# Substitutions in a minibinder against a Lokiarchaeota gelsolin-like protein

The target was a gelsolin-like domain-containing protein from a Candidatus Lokiarchaeota archaeon, possibly a single domain of it.

Target sequence: MTELEKRFLIFKFDEEGEKFLINSYNEDEEIFKSNKVLIIVNHFDKLIWIWQGKNSNIRMKVIATQEAPKIRDMYGIDYKISAIDEGIETERFQLFFDLI

Starting 94-residue binder: NKEEKKELEKSFERLFKKLDEFDELAEKVRKTDDEDLKERKRIVGALAFSAIKKVQKYQKIINDDDDDDKEEKIEILKIKIEDDLDEIDILLSQ

Co-folded model of the target and the binder:
């Protein structure tokens, strides 16, 4: 198990609001798809990131935004929730996921 | 706090209702060449996007215990969210 897999849980949301835990950091499959919204639990920084693909629809964004506090409550109320749009990710986010 | 979370939940509820109505508008637009209806859909979509971005800011601020200006910021965001949603209501009623 990689150090990344120990520090992150990633949930993918479909348009119907079903969330799926993604366990396969070891696969070559890209998880940051432009038509998807993700909730990323960063245990290292105690952050919940709502990552929003640039082609994701508004309903996915609303569903993920509503779900983020519920997911945070599973891990700790001291976790901070922040939305991140594809293409303008923070430097911290880019560092953790090797984007660009 | 409990009041802030309740206001946030009202915003989600209202947003979901507007998105259901927006989906109905989008279906009408798909079946027509009416340029006025196409433009209305575009504006409603932009307002819905604007509203969710403000809701996300609201959610972020209510979870920040260290912000002394928190009450002023959330009141301003609440008003701006309602303004976006009110404008959507006007456009969808036409």
């Amino acid at each position: 198990m990689t150090e990344l897999e120990k520090r992150f849980l990633i949930f993918k949301f479909d348009e119907e609001g079903e969330k799926f835990l993604i366990n396969s950091y070891n696969e070559d499959e890209e998880i940051f798809k432009s038509n998807k919204v993700l909730i990323i639990v960063n245990h290292f920084d105690k952050l919940i990131w709502i990552w929003q693909g640039k082609n994701s629809n508004i309903r996915m964004k609303v569903i993920a935004t509503q779900e983020a506090p519920k997911i945070r409550d599973m891990y700790g109320i001291d976790y901070k929730i922040s939305a991140i749009d594809e293409g303008i990710e923070t430097e911290r986010f880019q560092l953790f996921f090797d984007l660009i | 706090n409990k009041e802030e979370k309740k206001e946030l939940e009202k915003s989600f509820e209202r947003l979901f209702k507007k998105l259901d109505e927006f989906d109905e508008l989008a279906e009408k637009v798909r079946k027509t060449d009416d340029e006025d209806l196409k433009e209305r859909k575009r504006i409603v979509g932009a307002l819905a996007f604007s509203a969710i971005k403000k809701v996300q800011k609201y959610q972020k601020i209510i979870n920040d215990d260290d912000d002394d200006d928190k009450e002023e910021k959330i009141e301003i965001l609440k008003i701006k969210i309602e303004d976006d949603l009110d404008e959507i209501d006007i456009l969808l009623s036409q």

The site comprised the target's helical residues from Ile58 to Asp73, a loop at Ile77 to Tyr79, and strand residues including Gln52, Lys80, Ile81 and Asp85. All structures and outcomes were computed, not measured in an assay. Each variant was made from, and compared with, the best design so far, called the working design.

## Variant 1

All told, changing binder asparagine 63 to serine gave stronger predicted binding. In helix 2, Asn63 had hydrogen-bonded to target Arg72 and, through backbone, Lys80. Serine instead packed against target Ile81 and hydrogen-bonded to its backbone. Binder Lys60 and Asp64 also gained packing on that strand, so the shorter side chain may have allowed a closer approach. This became the working design.

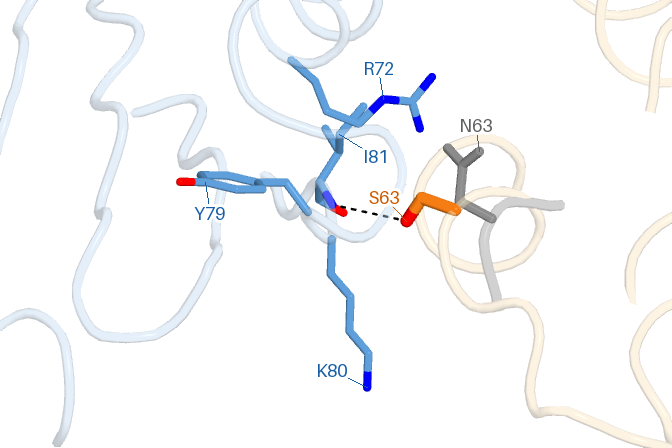
Binder asparagine 63 to serine near target Arg72, Tyr79, Lys80 and Ile81, with the old side chain gray, the new orange and target residues blue. The close-ups each come from a single predicted structure, whose polar contacts are dashed; the description keeps to bonds found in a majority of the models.

## Variant 2

Our model suggested that phenylalanine 12 to leucine did not appreciably affect recognition. Leucine kept this helix 1 position against target Thr65 and Gln66 but lost Val62. A smaller hydrophobic side chain apparently sufficed, though Phe12 stayed.

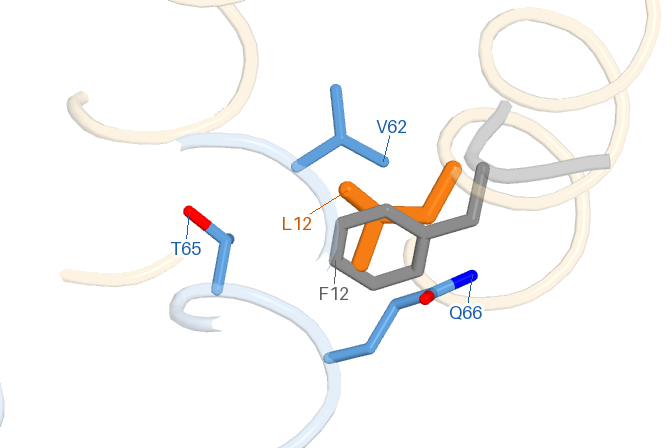
Binder phenylalanine 12 to leucine, with target Val62, Thr65 and Gln66.

## Variant 3

The predicted effect of aspartate 64 to serine was neutral. This loop residue lost its salt bridge to target Lys80 but still packed against it, suggesting that the charge pair added little. Asp64 was retained.

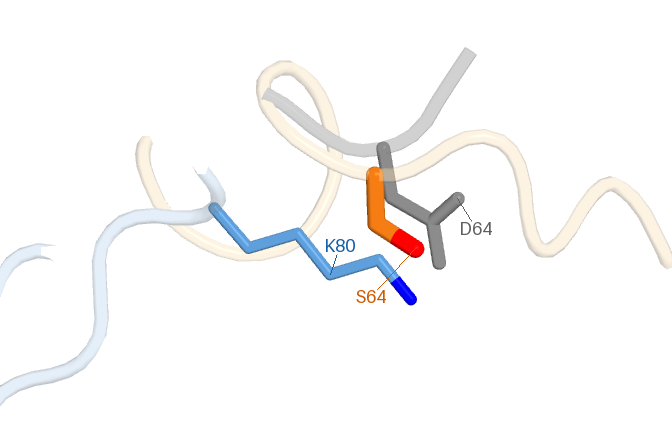
Binder aspartate 64 to serine, with target Lys80.

## Variant 4

With phenylalanine 16 to valine and serine 63 to alanine introduced, predicted affinity fell sharply. Phe16 in helix 1 had covered target Val62, Ile63 and Gln66, whereas valine only grazed the helix. Alanine, lacking a hydroxyl, gave up the contacts with target Ile81 and made a backbone hydrogen bond to Lys80. Either change could have been responsible, and neither was kept.

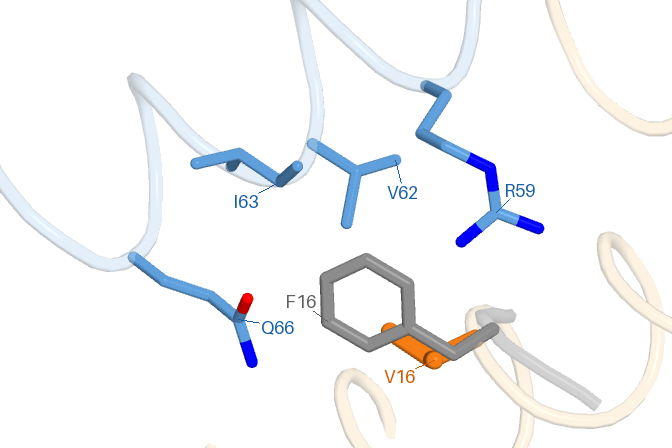
Binder phenylalanine 16 to valine, with target Arg59, Val62, Ile63 and Gln66.

## Variant 5

The variant combining glutamine 59 to arginine and serine 63 to leucine was predicted to bind far more weakly. It yielded no reliable pose and was dropped. Both original residues had lain against target Ile81, where larger replacements may have been too crowded.

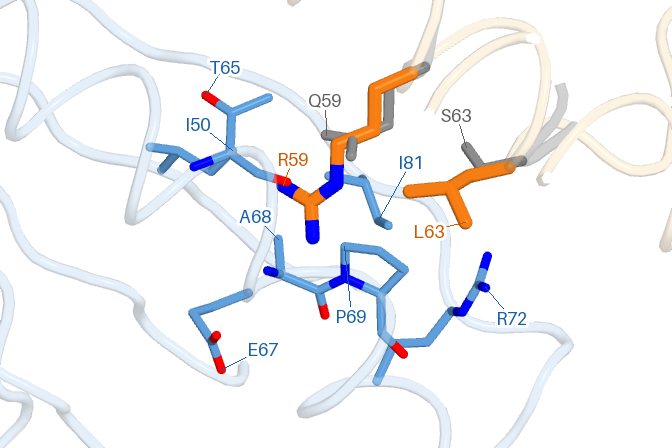
Binder glutamine 59 to arginine and serine 63 to leucine, overlaid on the earlier pose, with target Ile50, Thr65, Glu67, Ala68, Pro69, Arg72 and Ile81.

## Variant 6

Our model suggested that isoleucine 52 to valine hindered recognition. Ile52 in helix 2 had spanned target Lys61, Val62 and Thr65, but valine reached only Val62. Further along, binder Gln59 and Ser63 lost target Ile81, although Gln59 gained Pro69. The smaller residue may have changed how the helix sat, and Ile52 remained.

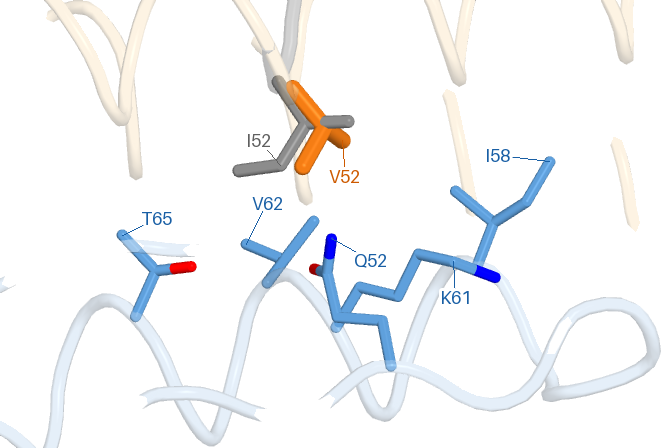
Binder isoleucine 52 to valine, with target Gln52, Ile58, Lys61, Val62 and Thr65.

## Variant 7

The predicted effect of aspartate 23 to tyrosine with glycine 45 to isoleucine was strongly detrimental. No dependable complex emerged, and the pair was discarded. Tyrosine could not reproduce the helix 1 salt bridge to target Arg59, while isoleucine added bulk where helix 2 had skimmed target Ile58. Their effects could not be separated.

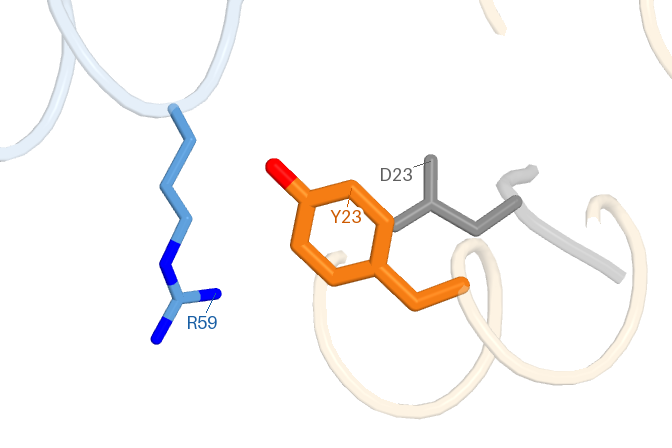
Binder aspartate 23 to tyrosine, with target Arg59.

## Variant 8

With glutamine 59 to valine and aspartate 65 to asparagine introduced, predicted affinity rose. Valine gave up a hydrogen bond to the backbone of target Thr65 but packed on Pro69 as well as Ile81, a nonpolar patch plausibly suited to it. In the loop, Asp65 had made no stable contact, whereas asparagine hydrogen-bonded to the backbone of target Ile77.

Binder Lys5 also gained a salt bridge to target Asp73, and binder Ser63 engaged target Arg72. Neither substitution could be credited alone, and both entered the working design.

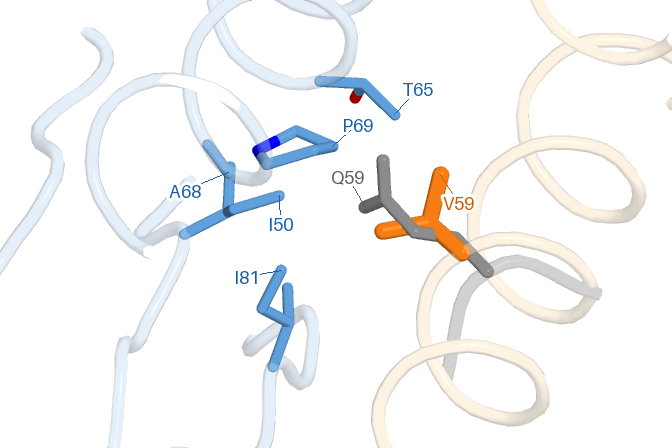
Binder glutamine 59 to valine, with target Ile50, Thr65, Ala68, Pro69 and Ile81.

## Variant 9

All told, leucine 19 to valine with valine 59 to serine gave much weaker predicted binding. Leu19 in helix 1 had packed against target Ile58, Arg59 and Val62, but valine retained only Arg59. Serine lost target Ile81 and scarcely reached Pro69. Reduced nonpolar packing at either position could explain the result, and both were rejected.

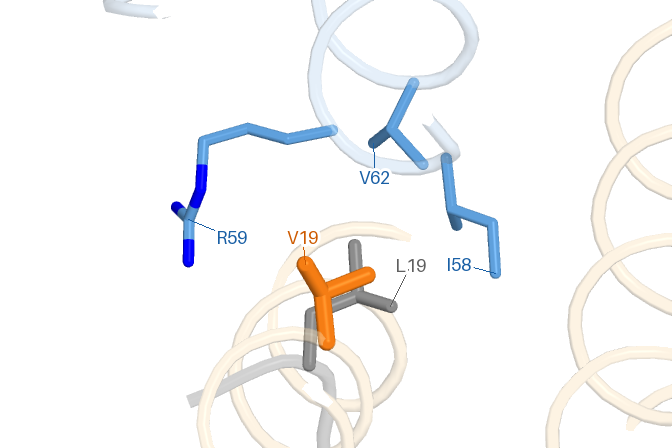
Binder leucine 19 to valine, with target Ile58, Arg59 and Val62.

## Variant 10

Our model suggested that isoleucine 52 to valine, retried in the updated working design, left recognition about the same. Valine again kept only target Val62. This time binder Val59 picked up target Thr65 and the contacts with Ile81 survived, which may explain the difference from variant 6. Ile52 stayed.

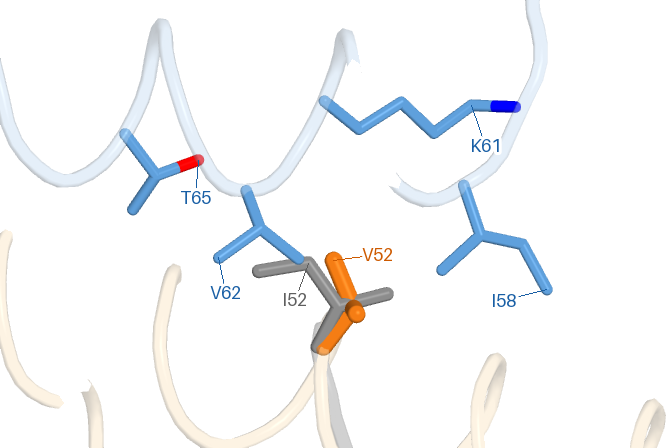
Binder isoleucine 52 to valine, with target Ile58, Lys61, Val62 and Thr65.

## Variant 11

The predicted effect of valine 55 to leucine was neutral. Both residues only brushed target Thr65 from helix 2, so the extra carbon apparently found nothing useful to cover. Val55 was retained.

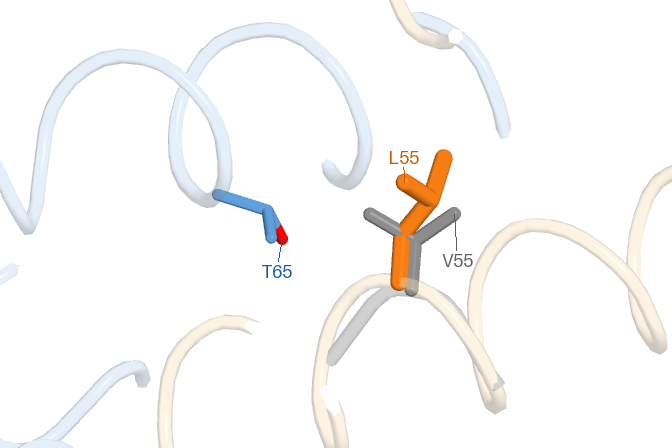
Binder valine 55 to leucine, with target Thr65.

## Variant 12

With asparagine 65 to glutamine introduced, predicted affinity held steady. The longer amide packed on target Ile77 instead of hydrogen-bonding to its backbone, so that particular bond seemed dispensable. Asn65 remained.

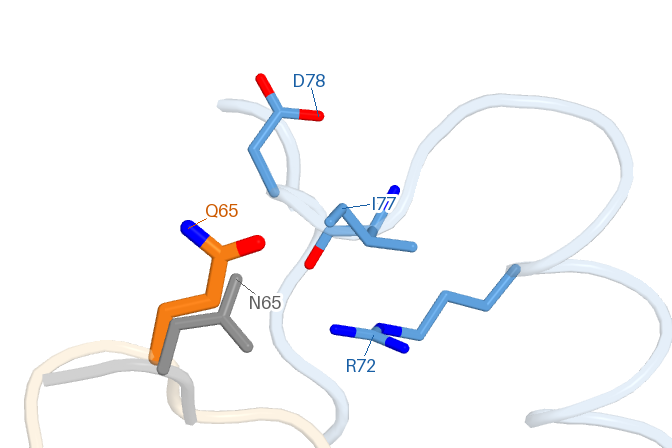
Binder asparagine 65 to glutamine, with target Arg72, Ile77 and Asp78.

## Variant 13

The phenylalanine 49 to aspartate variant was predicted to bind no differently. The ring in helix 2 had made only glancing contact with target Ile58 and Lys61. Aspartate formed a salt bridge with Lys61, but the one between binder Lys53 and target Asp85 disappeared, perhaps offsetting it. Phe49 stayed.

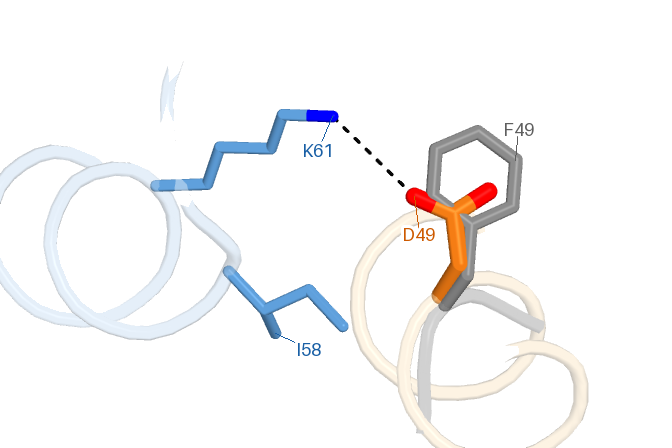
Binder phenylalanine 49 to aspartate, with target Ile58 and Lys61.

## Variant 14

Our model suggested that lysine 60 to leucine greatly hindered recognition. Both residues packed from helix 2 against target Ile81 and Ser82, although binder Ser63 and Asp64 lost their packing on target Lys80. These modest changes did not explain so large an effect. Lys60 was kept.

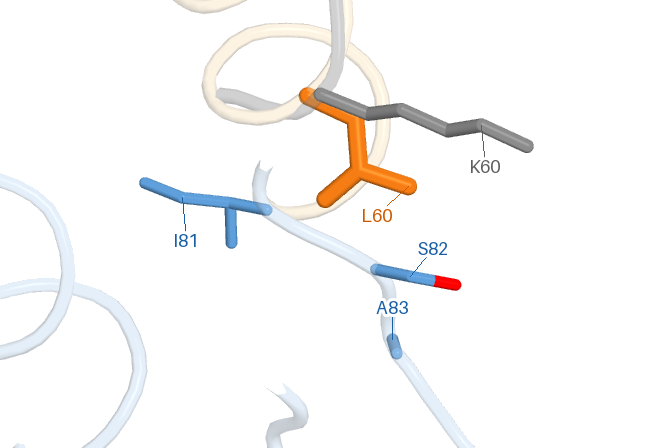
Binder lysine 60 to leucine, with target Ile81, Ser82 and Ala83.

## Variant 15

The predicted effect of leucine 19 to phenylalanine with glutamine 56 to threonine was severely detrimental. The variant had no trustworthy pose and was set aside. In helix 2, Gln56 had hydrogen-bonded to target Gln52 and Thr65 and packed on Thr65 and Ala83. Threonine may have been too short for this, or the new ring too bulky beside target Ile58 and Val62.

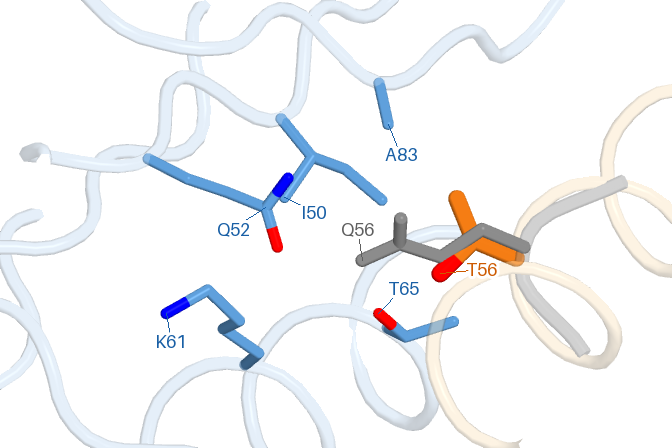
Binder glutamine 56 to threonine, overlaid on the earlier pose, with target Ile50, Gln52, Lys61, Thr65 and Ala83.

## Variant 16

With phenylalanine 16 to lysine and serine 63 to aspartate introduced, predicted affinity fell. Lysine kept target Val62 and hydrogen-bonded to Gln66 but lost Ile63. Aspartate formed a salt bridge with target Arg72 while losing Lys80 and Ile81, and binder Lys60 also left that strand. The new polar contacts apparently did not repay the combined losses, and neither substitution was adopted.

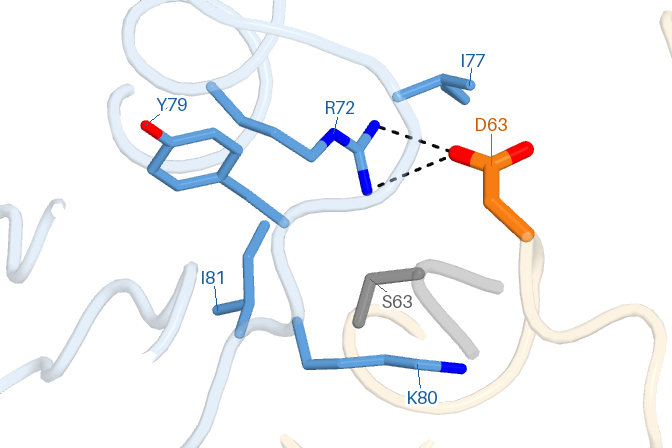
Binder serine 63 to aspartate, with target Arg72, Ile77, Tyr79, Lys80 and Ile81.

## Variant 17

All told, glutamine 56 to asparagine gave far weaker predicted binding. No credible pose was found, and Gln56 stayed. Asparagine preserved the amide but was one methylene shorter, suggesting that reaching target Gln52 and Thr65 required glutamine's length.

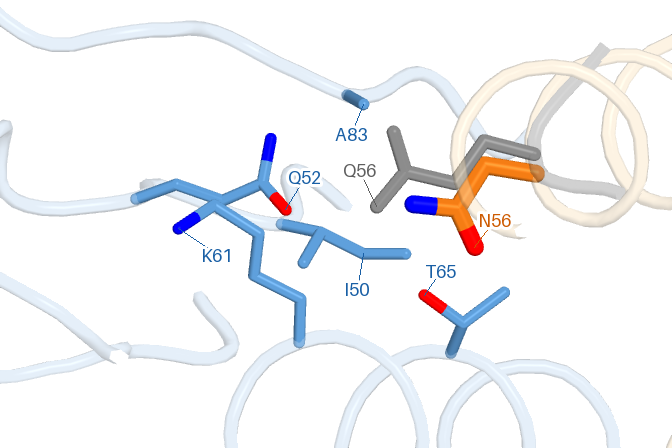
Binder glutamine 56 to asparagine, overlaid on the earlier pose, with target Ile50, Gln52, Lys61, Thr65 and Ala83.

## The final design and what the target wants

Variant 8 was the best overall, carrying Val59, Ser63 and Asn65. It was predicted to bind far better than the starting design, with a confidently modelled interface.

Final sequence: NKEEKKELEKSFERLFKKLDEFDELAEKVRKTDDEDLKERKRIVGALAFSAIKKVQKYVKIISDNDDDDKEEKIEILKIKIEDDLDEIDILLSQ

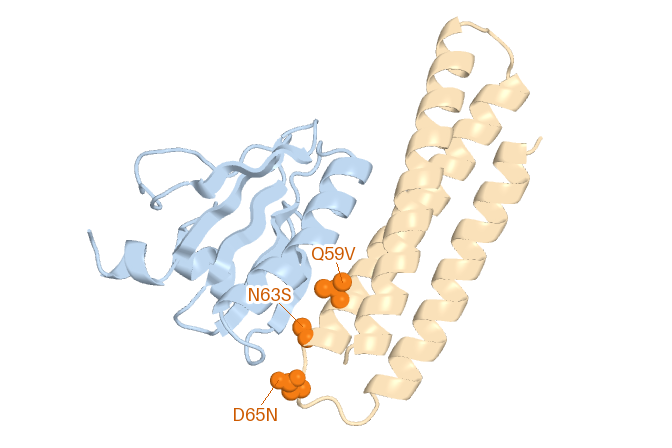
The final complex, with the target pale blue, the binder pale orange and side chains that differ from the start as orange spheres.

The predictions favored nonpolar coverage of the target helix around Ile58 and Val62, supplied by binder Phe12, Phe16, Leu19 and Ile52. Position 12 tolerated leucine, while position 52 tolerated valine in only one background. Binder Asp20 and Asp23 complemented target Arg59, though neither was tested alone.

Toward the target strands, the predictions favored a long amide at binder position 56, lysine at 60 and a small hydroxyl residue at 63. Compact, nonpolar Val59 against target Pro69 and Ile81 was favored together with Asn65. Binder positions 49, 55, 64 and 65 accepted the single substitutions tried.

The clearest changes to avoid were shortening binder Gln56 and replacing Lys60 with leucine. Paired substitutions also argued, less directly, against replacing binder Phe16, Leu19 or Asp23, or adding bulk at 45, 59 or 63. Neither variant that gave a substituted residue a new salt bridge improved predicted binding.